The target is a DUF1033 family protein from Bacilli.

Target sequence: MYEVIYMKADFEPWWMFEGWEEEVLSRQTFFDECHAMNFLEETLSNLRVKYKNESVKKNCFFAFWSENEKLSCEACSDDLQIYHGIILLFEGRPYSKWK

Starting nanobody, numbered sequentially along its chain: QVQLQESGGGLVQTGGSLRLSCKASGRTFSDLVFAWSRQAPGKQREFVASIDDDGDSTYYSGSVKGRFTVSRDNAKETVYLQMNDLKPEDSAVYYCAAKDDSFYNMSRDDFQYWGRGTQVTVSS

Structure prediction before any mutation:
């Protein structure tokens, strides 16, 4: 079972800090790899139109952001950067292809 | 199988700077993800900063972001924490931690290796 996760948090999705699942905004499930990859590619294409900044890790974690989308934090030394994160999971784990 | 040794702690005045080092030995340094945590007396240990295995990605807790910088030197097998504009609330024992799965879970329970800690004390 494949999942494409969309989340929004003050950290990139590859950190997967404990409780990261609470930051998930949507989850799409696929039994077929081709359908999952097509949906992922479409999702990434749409985000690349919206956001100038992107970073990718392990071909299964994607982070998108705008430098002006931040949270104020009174107790912090600086504002918190908001990231739009995409995660590709297989069987509940980060997708690993062709190792 | 990995040993971590922190150094560089000490006493510093408010507004001052310190640089902590974490020397790693016992397996390939470049396979490890590192984090710094700290614990003040009577408080829970808190996450400070992390750096991934290739050094391209770093993350900072909100309380230190903009003041602290984590870095790594693979040739010296050492991770650094540069602490600037130090405040009394930064006083704590600072711990280096490592794991060999950088994209799995950054909770303290998932770190496999921990150092013994180094004391940082920031005076008013």
């Amino acid at each position: 079972m494949y999942e494409v996760i969309y989340m929004k948090a003050d950290f990139e999705p590859w950190w997967m800090f404990e409780g990261w699942e609470e930051e998930v905004l949507s989850r799409q499930t696929f039994f077929d790899e081709c359908h999952a990859m097509n949906f992922l590619e479409e999702t990434l294409s749409n985000l690349r139109v919206k956001y100038k900044n992107e970073s990718v890790k392990k071909n299964c974690f994607f982070a998108f952001w705008s430098e002006n989308e931040k949270l104020s934090c009174e107790a912090c030394s600086d504002d918190l950067q908001i990231y739009h994160g995409i995660i590709l999971l297989f069987e509940g784990r980060p997708y690993s292809k062709w190792k | 199988q990995v040993q971590l040794q922190e150094s560089g702690g000490g006493l510093v005045q408010t507004g001052g700077s310190l640089r902590l080092s974490c020397k790693a030995s016992g397996r390939t340094f470049s396979d490890l993800v590192f984090a710094w945590s700290r614990q003040a007396p009577g408080k829970q240990r808190e996450f400070v900063a992390s750096i991934d295995d290739d050094g391209d990605s770093t993350y900072y807790s909100g309380s230190v972001k903009g003041r602290f910088t984590v870095s790594r030197d693979n040739a010296k097998e050492t991770v650094y924490l540069q602490m600037n504009d130090l405040k009394p609330e930064d006083s704590a024992v600072y711990y280096c931690a490592a794991k060999d799965d950088s994209f799995y879970n950054m909770s303290r329970d998932d770190f496999q290796y921990w150092g013994r800690g180094t004391q940082v004390t920031v005076s008013s």

All structures and outcomes here are computed predictions, and none comes from an experiment.

## Trial 1

The binder takes Ser57→Leu, Tyr59→His and Ser107→Val. In CDR2, Ser57 hydrogen-bonds to target Trp14, and Tyr59 lies against target Phe11, Trp15 and Phe17. In CDR3, Ser107 touches target Glu18.

The variant ranks far worse than the starting design and is dropped. It cannot be placed reliably on the target, so its contacts are unknown. Leucine has no hydroxyl for hydrogen bonding, and histidine offers a smaller, more polar ring to the aromatic patch; either could matter.

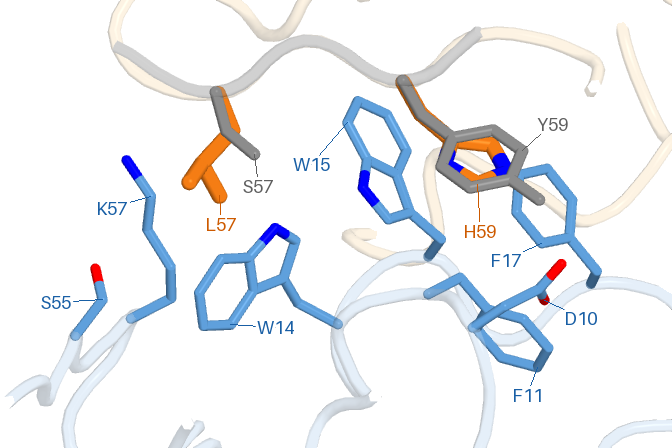
Ser57→Leu and Tyr59→His, overlaid on the earlier pose near target Phe11, Trp14, Trp15 and Phe17, with old side chains gray, new ones orange and target residues blue. In every panel, a dashed line is a polar contact in that particular model; the text goes by what most predictions agree on, which may be fewer bonds.

## Trial 2

Asp52→Asn, Asp54→Phe and Tyr59→Phe all fall in CDR2. Both aspartates form salt bridges with target Lys57, while Tyr59 covers the aromatic patch.

The result is a predicted loss, and the starting design stays. No dependable complex emerges. Removing both negative charges beside the lysine is a plausible cause, though the missing tyrosine hydroxyl may contribute.

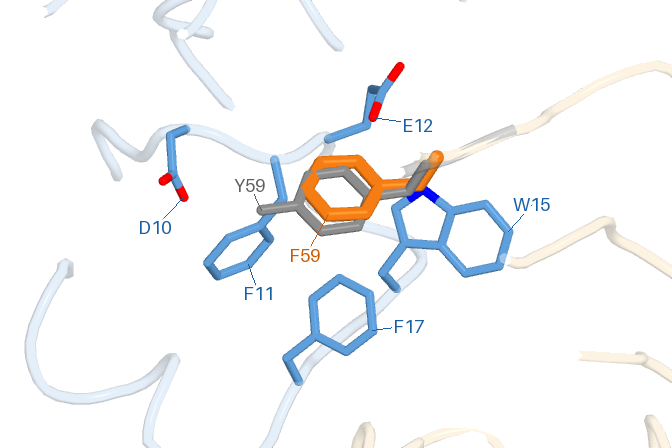
Tyr59→Phe beside target Asp10, Phe11, Trp15 and Phe17.

## Trial 3

CDR3 receives Phe103→Tyr and Ser107→Arg. Phe103 only grazes target Met16, Phe61 and Pro94, and Ser107 rests against target Glu18.

The ranking is essentially unchanged, so the pair is not kept. Tyr103 now meets target Trp14, Lys57, Lys58 and Phe61, Arg107 adds a salt bridge to target Glu18, and binder Tyr104 reaches target Pro94. These added contacts do not explain the flat result.

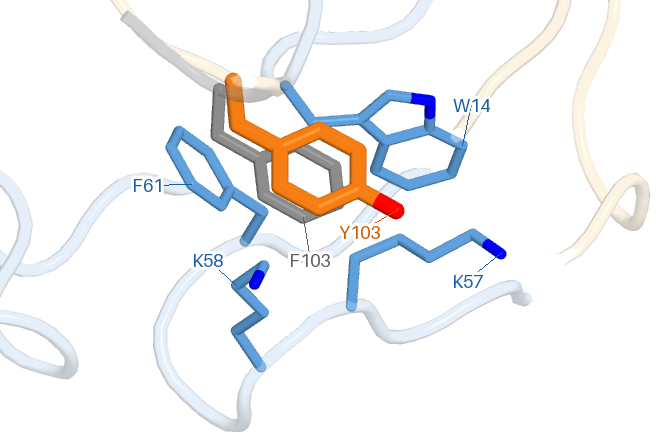
Phe103→Tyr among target Trp14, Lys57, Lys58 and Phe61.

## Trial 4

The mutations are Asp53→Phe and Ser57→Asn in CDR2. Asp53 has marginal contact with target Lys58, and Ser57 sits against target Trp14, hydrogen-bonding to it.

This variant is predicted to bind much more weakly and is set aside, its placement uncertain. Asparagine can form hydrogen bonds but may not fit where serine does, and phenylalanine removes a negative charge near a target lysine.

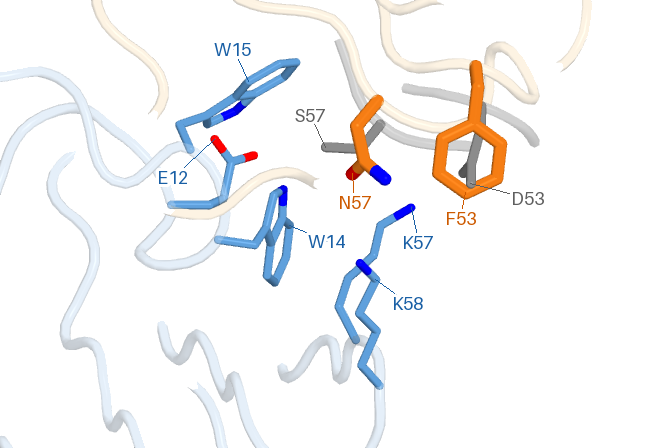
Ser57→Asn and Asp53→Phe near target Glu12, Trp14, Lys57 and Lys58.

## Trial 5

This trial combines Ile51→Glu, Tyr59→Phe and Tyr104→Phe. Binder Ile51 and Tyr104 brush target Trp15 and Met16, respectively, while Tyr59 leans on the aromatic patch.

The combination ranks worse and is discarded, with no trustworthy contacts to inspect. It shares Tyr59→Phe with trial 2, hinting that the hydroxyl matters, but a charge at the usually inward-facing position 51 could also disturb the nanobody.

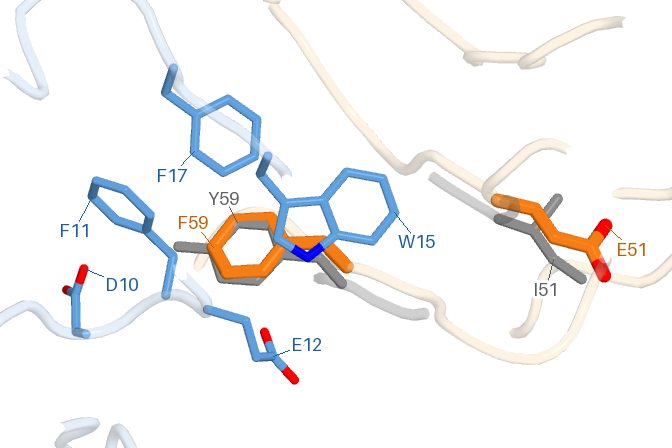
Tyr59→Phe and Ile51→Glu with target Asp10, Phe11, Trp15 and Phe17.

## Trial 6

Ser50→Gly and Tyr59→Asp alter two CDR2 residues that contact target Trp15. The tyrosine also touches target Phe11 and Phe17.

A large predicted loss follows, leaving the starting design in place. The bound arrangement is unresolved. Aspartate probably suits the nonpolar rings poorly, and glycine may loosen the backbone as well as giving up a side-chain contact.

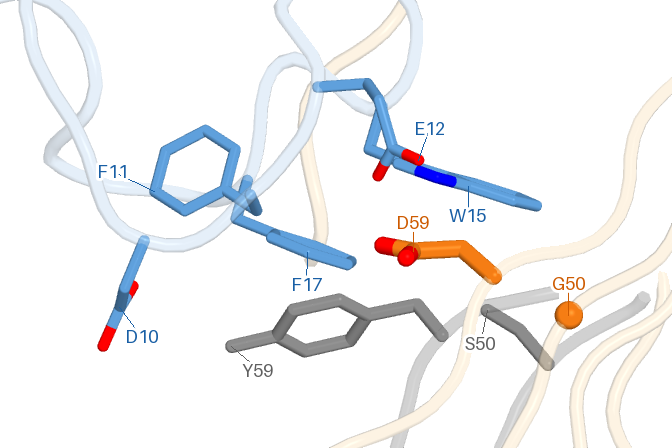
Tyr59→Asp and Ser50→Gly near target Phe11, Trp15 and Phe17.

## Trial 7

Asp53→Glu in CDR2 is paired with Ser107→Arg in CDR3. Asp53 scarcely reaches target Lys58, and Ser107 contacts target Glu18.

The pair ranks better and becomes the best design so far. Glu53 forms salt bridges with target Lys57 and Lys58, while Arg107 stays against target Glu18. Elsewhere, binder Asp52 meets target Trp15, binder Ser57 hydrogen-bonds to target Glu12, and binder Tyr59 touches target Asp10.

Glutamate's extra methylene plausibly brings its charge within reach of both lysines. Arg107 also appears in trial 3 without a gain, which points toward Glu53, although neither mutation is tested alone.

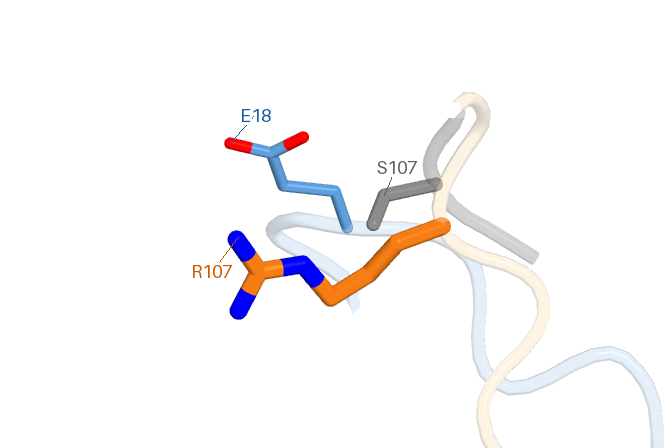
Ser107→Arg next to target Glu18.

## Trial 8

Tyr104→Lys and Arg108→Gln change CDR3. Tyr104 rests on target Pro94, and Arg108 makes glancing contact with target Glu18.

Together they are expected to hurt, and neither is kept. The variant has no reliable placement. Lysine gives up a ring and may be repelled by the target's own lysines, while glutamine loses any attraction to the glutamate.

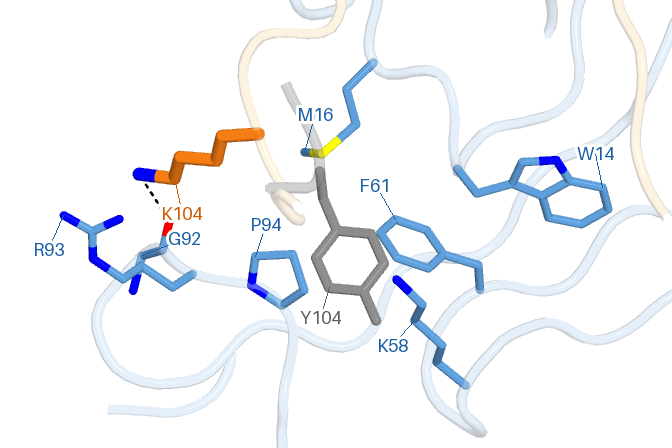
Tyr104→Lys near target Trp14, Lys58, Phe61 and Pro94.

## Trial 9

Two binder tyrosines change, through Tyr59→Arg and Tyr104→Arg. Tyr59 hydrogen-bonds to target Asp10 and lies along target Phe11, Trp15 and Phe17. Tyr104 touches target Pro94.

Predicted binding is much weaker, so the trial 7 design stands. New contacts cannot be assigned. Arginine can in principle pair with aspartate or stack on rings, but its flexible chain may be a poor substitute for tyrosine's shape here.

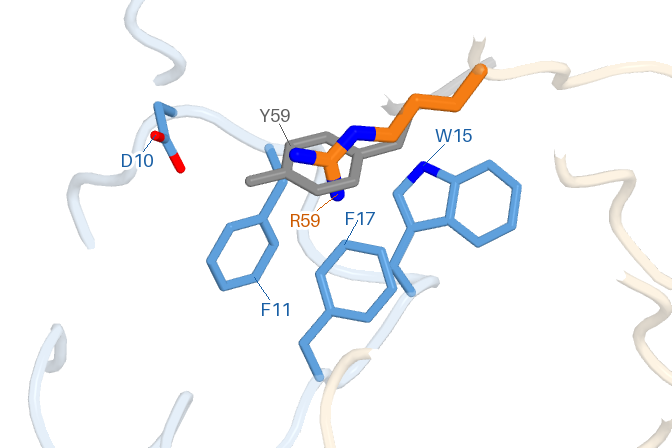
Tyr59→Arg beside target Asp10, Phe11, Trp15 and Phe17.

## Trial 10

CDR3 takes Asp101→Ser, Asn105→Pro and Met106→Tyr. Asp101 has no consistent target contact, Asn105 skims target Trp15 and Met16, and Met106 lies against target Trp15 and Phe17.

This design is predicted to bind more tightly, and all three mutations carry forward. Pro105 settles on target Met16. Tyr106 contacts target Trp14, Trp15 and Lys57, and its backbone hydrogen-bonds to that of Trp14. Ser101 still has no steady partner.

Binder Tyr104 moves from target Pro94 to Trp14 and Lys57, and binder Arg107 leaves target Glu18 while gaining a backbone-to-backbone hydrogen bond with target Trp15. Proline may stiffen the loop in a shape that pairs with the target backbone while tyrosine adds surface, but their contributions cannot be separated.

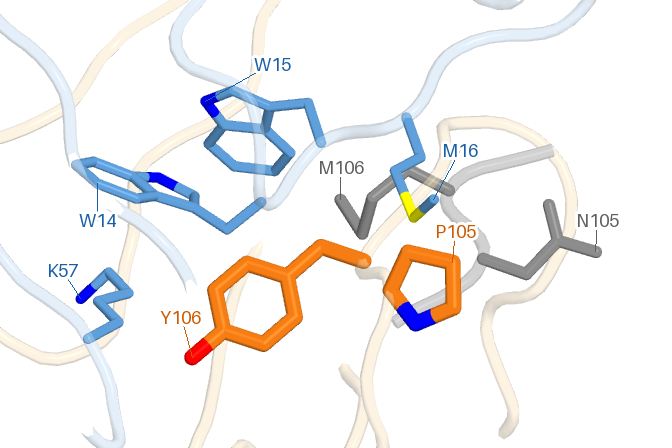
Met106→Tyr and Asn105→Pro by target Trp14, Trp15, Met16 and Lys57, with the old binder overlaid on the new pose.

## Trial 11

Asp52→Met and Tyr59→Lys are made in CDR2. Asp52 touches target Trp15 and forms a salt bridge with target Lys57. Tyr59 hydrogen-bonds to target Asp10 and contacts target Phe11 and Phe17.

The pair is predicted to be very harmful and is dropped. With no credible complex to examine, the likely explanation is the loss of a charge pair, an aromatic contact, or both.

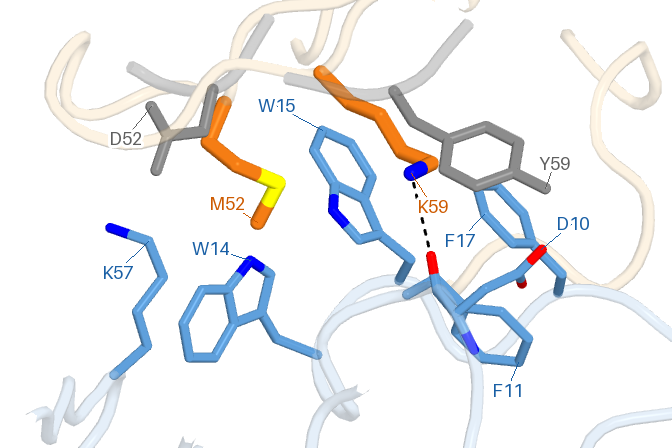
Tyr59→Lys and Asp52→Met with target Asp10, Phe11, Trp15, Phe17 and Lys57.

## Trial 12

The CDR2 mutations are Ile51→Asn, Glu53→Ala and Ser57→Asn. Ile51 lightly touches target Trp15, Glu53 pairs with target Lys57, and Ser57 hydrogen-bonds to target Glu12, Trp14 and Trp15.

The variant ranks far worse than the best design so far and is not kept. Its binding geometry is unclear. As in trial 4, Asn57 accompanies the loss of the acid at binder position 53, so either a disturbed hydrogen-bond network or the missing charge could be responsible.

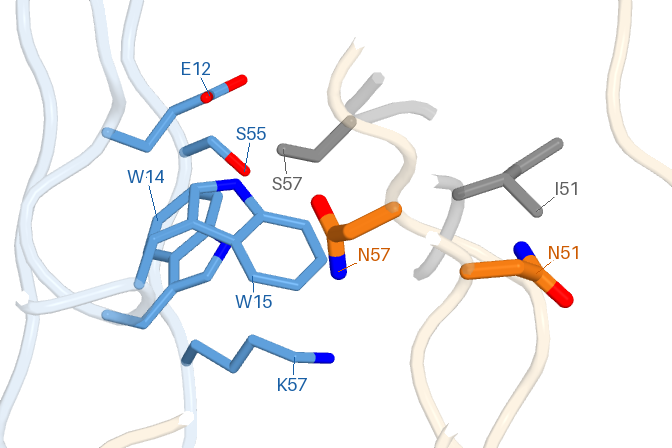
Ser57→Asn and Ile51→Asn near target Glu12, Trp14 and Trp15.

## Trial 13

Ser57→Asp comes with Arg108→Asn. Ser57 holds its hydrogen bonds to target Glu12, Trp14 and Trp15, and Arg108 now lies against target Phe17.

The predicted loss is large, so the trial 10 design remains. No convincing placement results. Aspartate would bring a negative charge close to target Glu12, and asparagine may be too short to reach the phenylalanine.

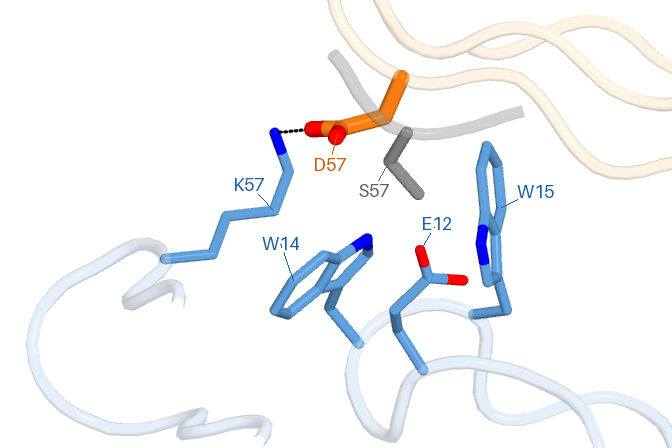
Ser57→Asp beside target Glu12, Trp14, Trp15 and Lys57.

## Trial 14

CDR2 receives Ser50→Gly, Ser57→Ile and Tyr59→Ser. Ser50 contacts target Trp15, Ser57 bonds to target Glu12 and both tryptophans, and Tyr59 spans target Asp10, Phe11 and Phe17.

These mutations are expected to hurt greatly and are discarded. The complex is too uncertain to read, but branched isoleucine probably crowds a polar site, and serine cannot cover the area of a tyrosine ring.

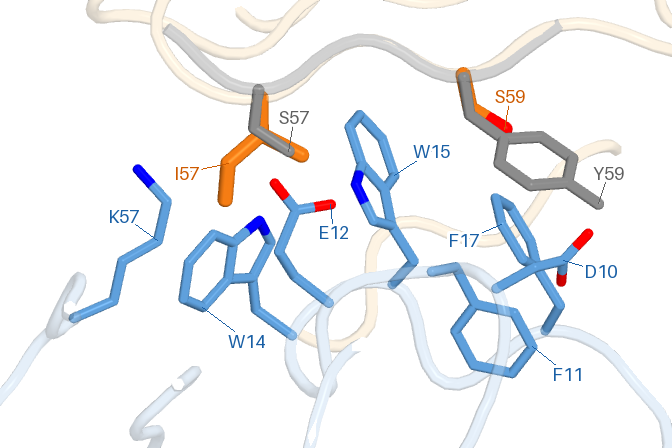
Ser57→Ile and Tyr59→Ser, overlaid on the earlier pose near target Asp10, Phe11, Glu12, Trp14 and Phe17.

## Trial 15

Ile51→Met, Ser57→Arg and Tyr59→Arg are tried together. Binder Ile51 grazes target Trp15, Ser57 hydrogen-bonds around target Trp14, and Tyr59 meets target Asp10, Phe11 and Phe17.

The design ranks far worse and is left behind, without a well-defined position on the target. Although target Asp10 and Glu12 might attract arginines, the result suggests that fit matters more here than complementary charge.

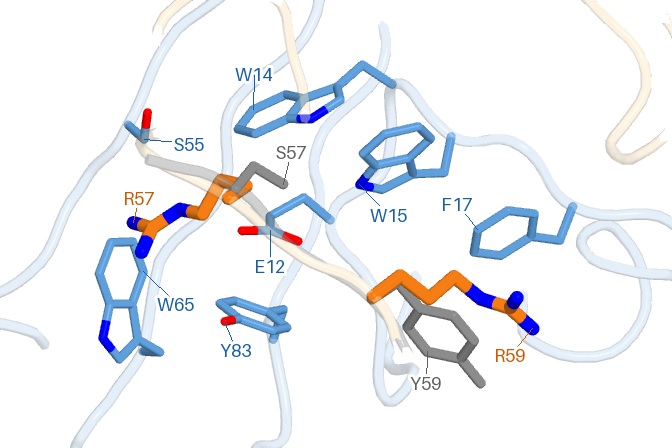
Ser57→Arg and Tyr59→Arg, overlaid on the earlier pose near target Glu12, Trp14, Trp15 and Phe17.

## Trial 16

Phe103→Tyr and Tyr104→Phe swap neighboring CDR3 rings. Phe103 has no persistent target contact, while Tyr104 nestles among target Trp14, Lys57, Lys58 and Phe61.

The swap is a predicted gain and becomes the best design so far. Phe104 keeps the same partners and Tyr103 gains no steady ones, so the contacts do not explain the result. Phenylalanine may better suit a site lined by rings and lysine methylenes, but neither mutation is isolated.

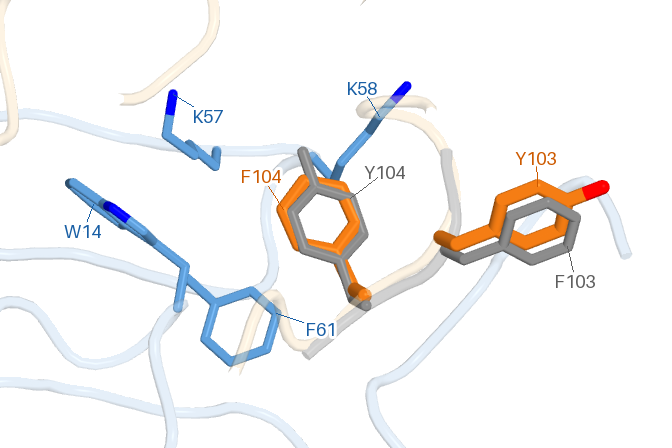
Tyr104→Phe and Phe103→Tyr with target Trp14, Lys57, Lys58 and Phe61.

## Trial 17

The binder takes Tyr59→Trp and Tyr106→Asn. Tyr59 hydrogen-bonds to target Asp10 and touches target Phe11 and Phe17. Tyr106 contacts target Trp14, Trp15 and Lys57, with a backbone hydrogen bond to Trp14.

The variant is predicted to bind far more weakly and is not adopted. Its contacts are indeterminate. Tryptophan is bulkier and lacks the hydroxyl, while asparagine could keep the backbone bond but would probably lose much of the ring's contact.

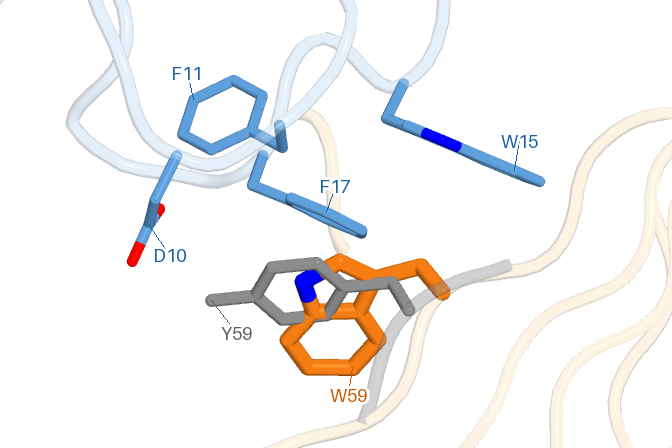
Tyr59→Trp beside target Asp10, Phe11, Trp15 and Phe17.

## Final design

The trial 16 design is the best overall. It carries Asp53→Glu, Asp101→Ser, Phe103→Tyr, Tyr104→Phe, Asn105→Pro, Met106→Tyr and Ser107→Arg. It ranks far better than the start, and its interface is predicted with moderate confidence.

Final sequence: QVQLQESGGGLVQTGGSLRLSCKASGRTFSDLVFAWSRQAPGKQREFVASIDEDGDSTYYSGSVKGRFTVSRDNAKETVYLQMNDLKPEDSAVYYCAAKDSSYFPYRRDDFQYWGRGTQVTVSS

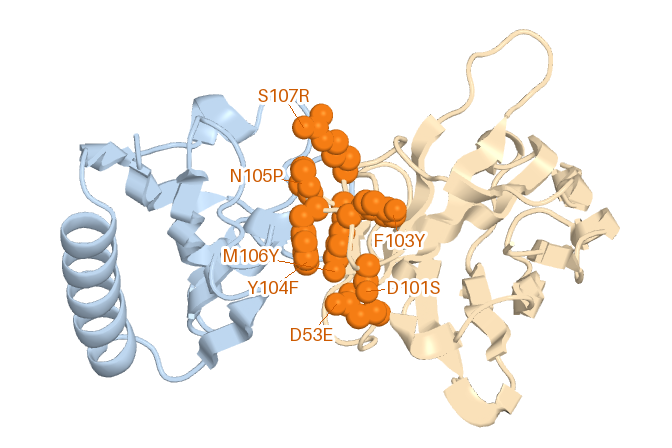
The final complex, with the target pale blue, the binder pale orange and side chains that differ from the start as orange spheres.

## What this target wants

The predictions favor a binder that surrounds target Trp14 and Trp15 with CDR2 and CDR3. In CDR2, that means a small hydrogen-bonding serine at 57, a tyrosine at 59 against target Asp10, Phe11 and Phe17, and acids at 52, 53 and 54 around target Lys57. Binder Ser50 and Val33 in CDR1 also border target Trp15.

In CDR3, they favor rings at 104 and 106 beside target Trp14 and Lys57, proline at 105 against target Met16, and backbone hydrogen bonds from 106 and 107. Binder Arg108 covers target Phe17. Framework Lys65 contacts target Cys76, Ser77, Asp78 and Leu80, though it is never varied.

The predictions argue against replacing binder Ser57 or Tyr59, since every variant that does so ranks worse, even with phenylalanine at 59. They also disfavor removing the CDR2 acids, shortening Arg108 or placing a positive charge at 104. Because every trial combines mutations, these patterns are firmer than any verdict on a single substitution.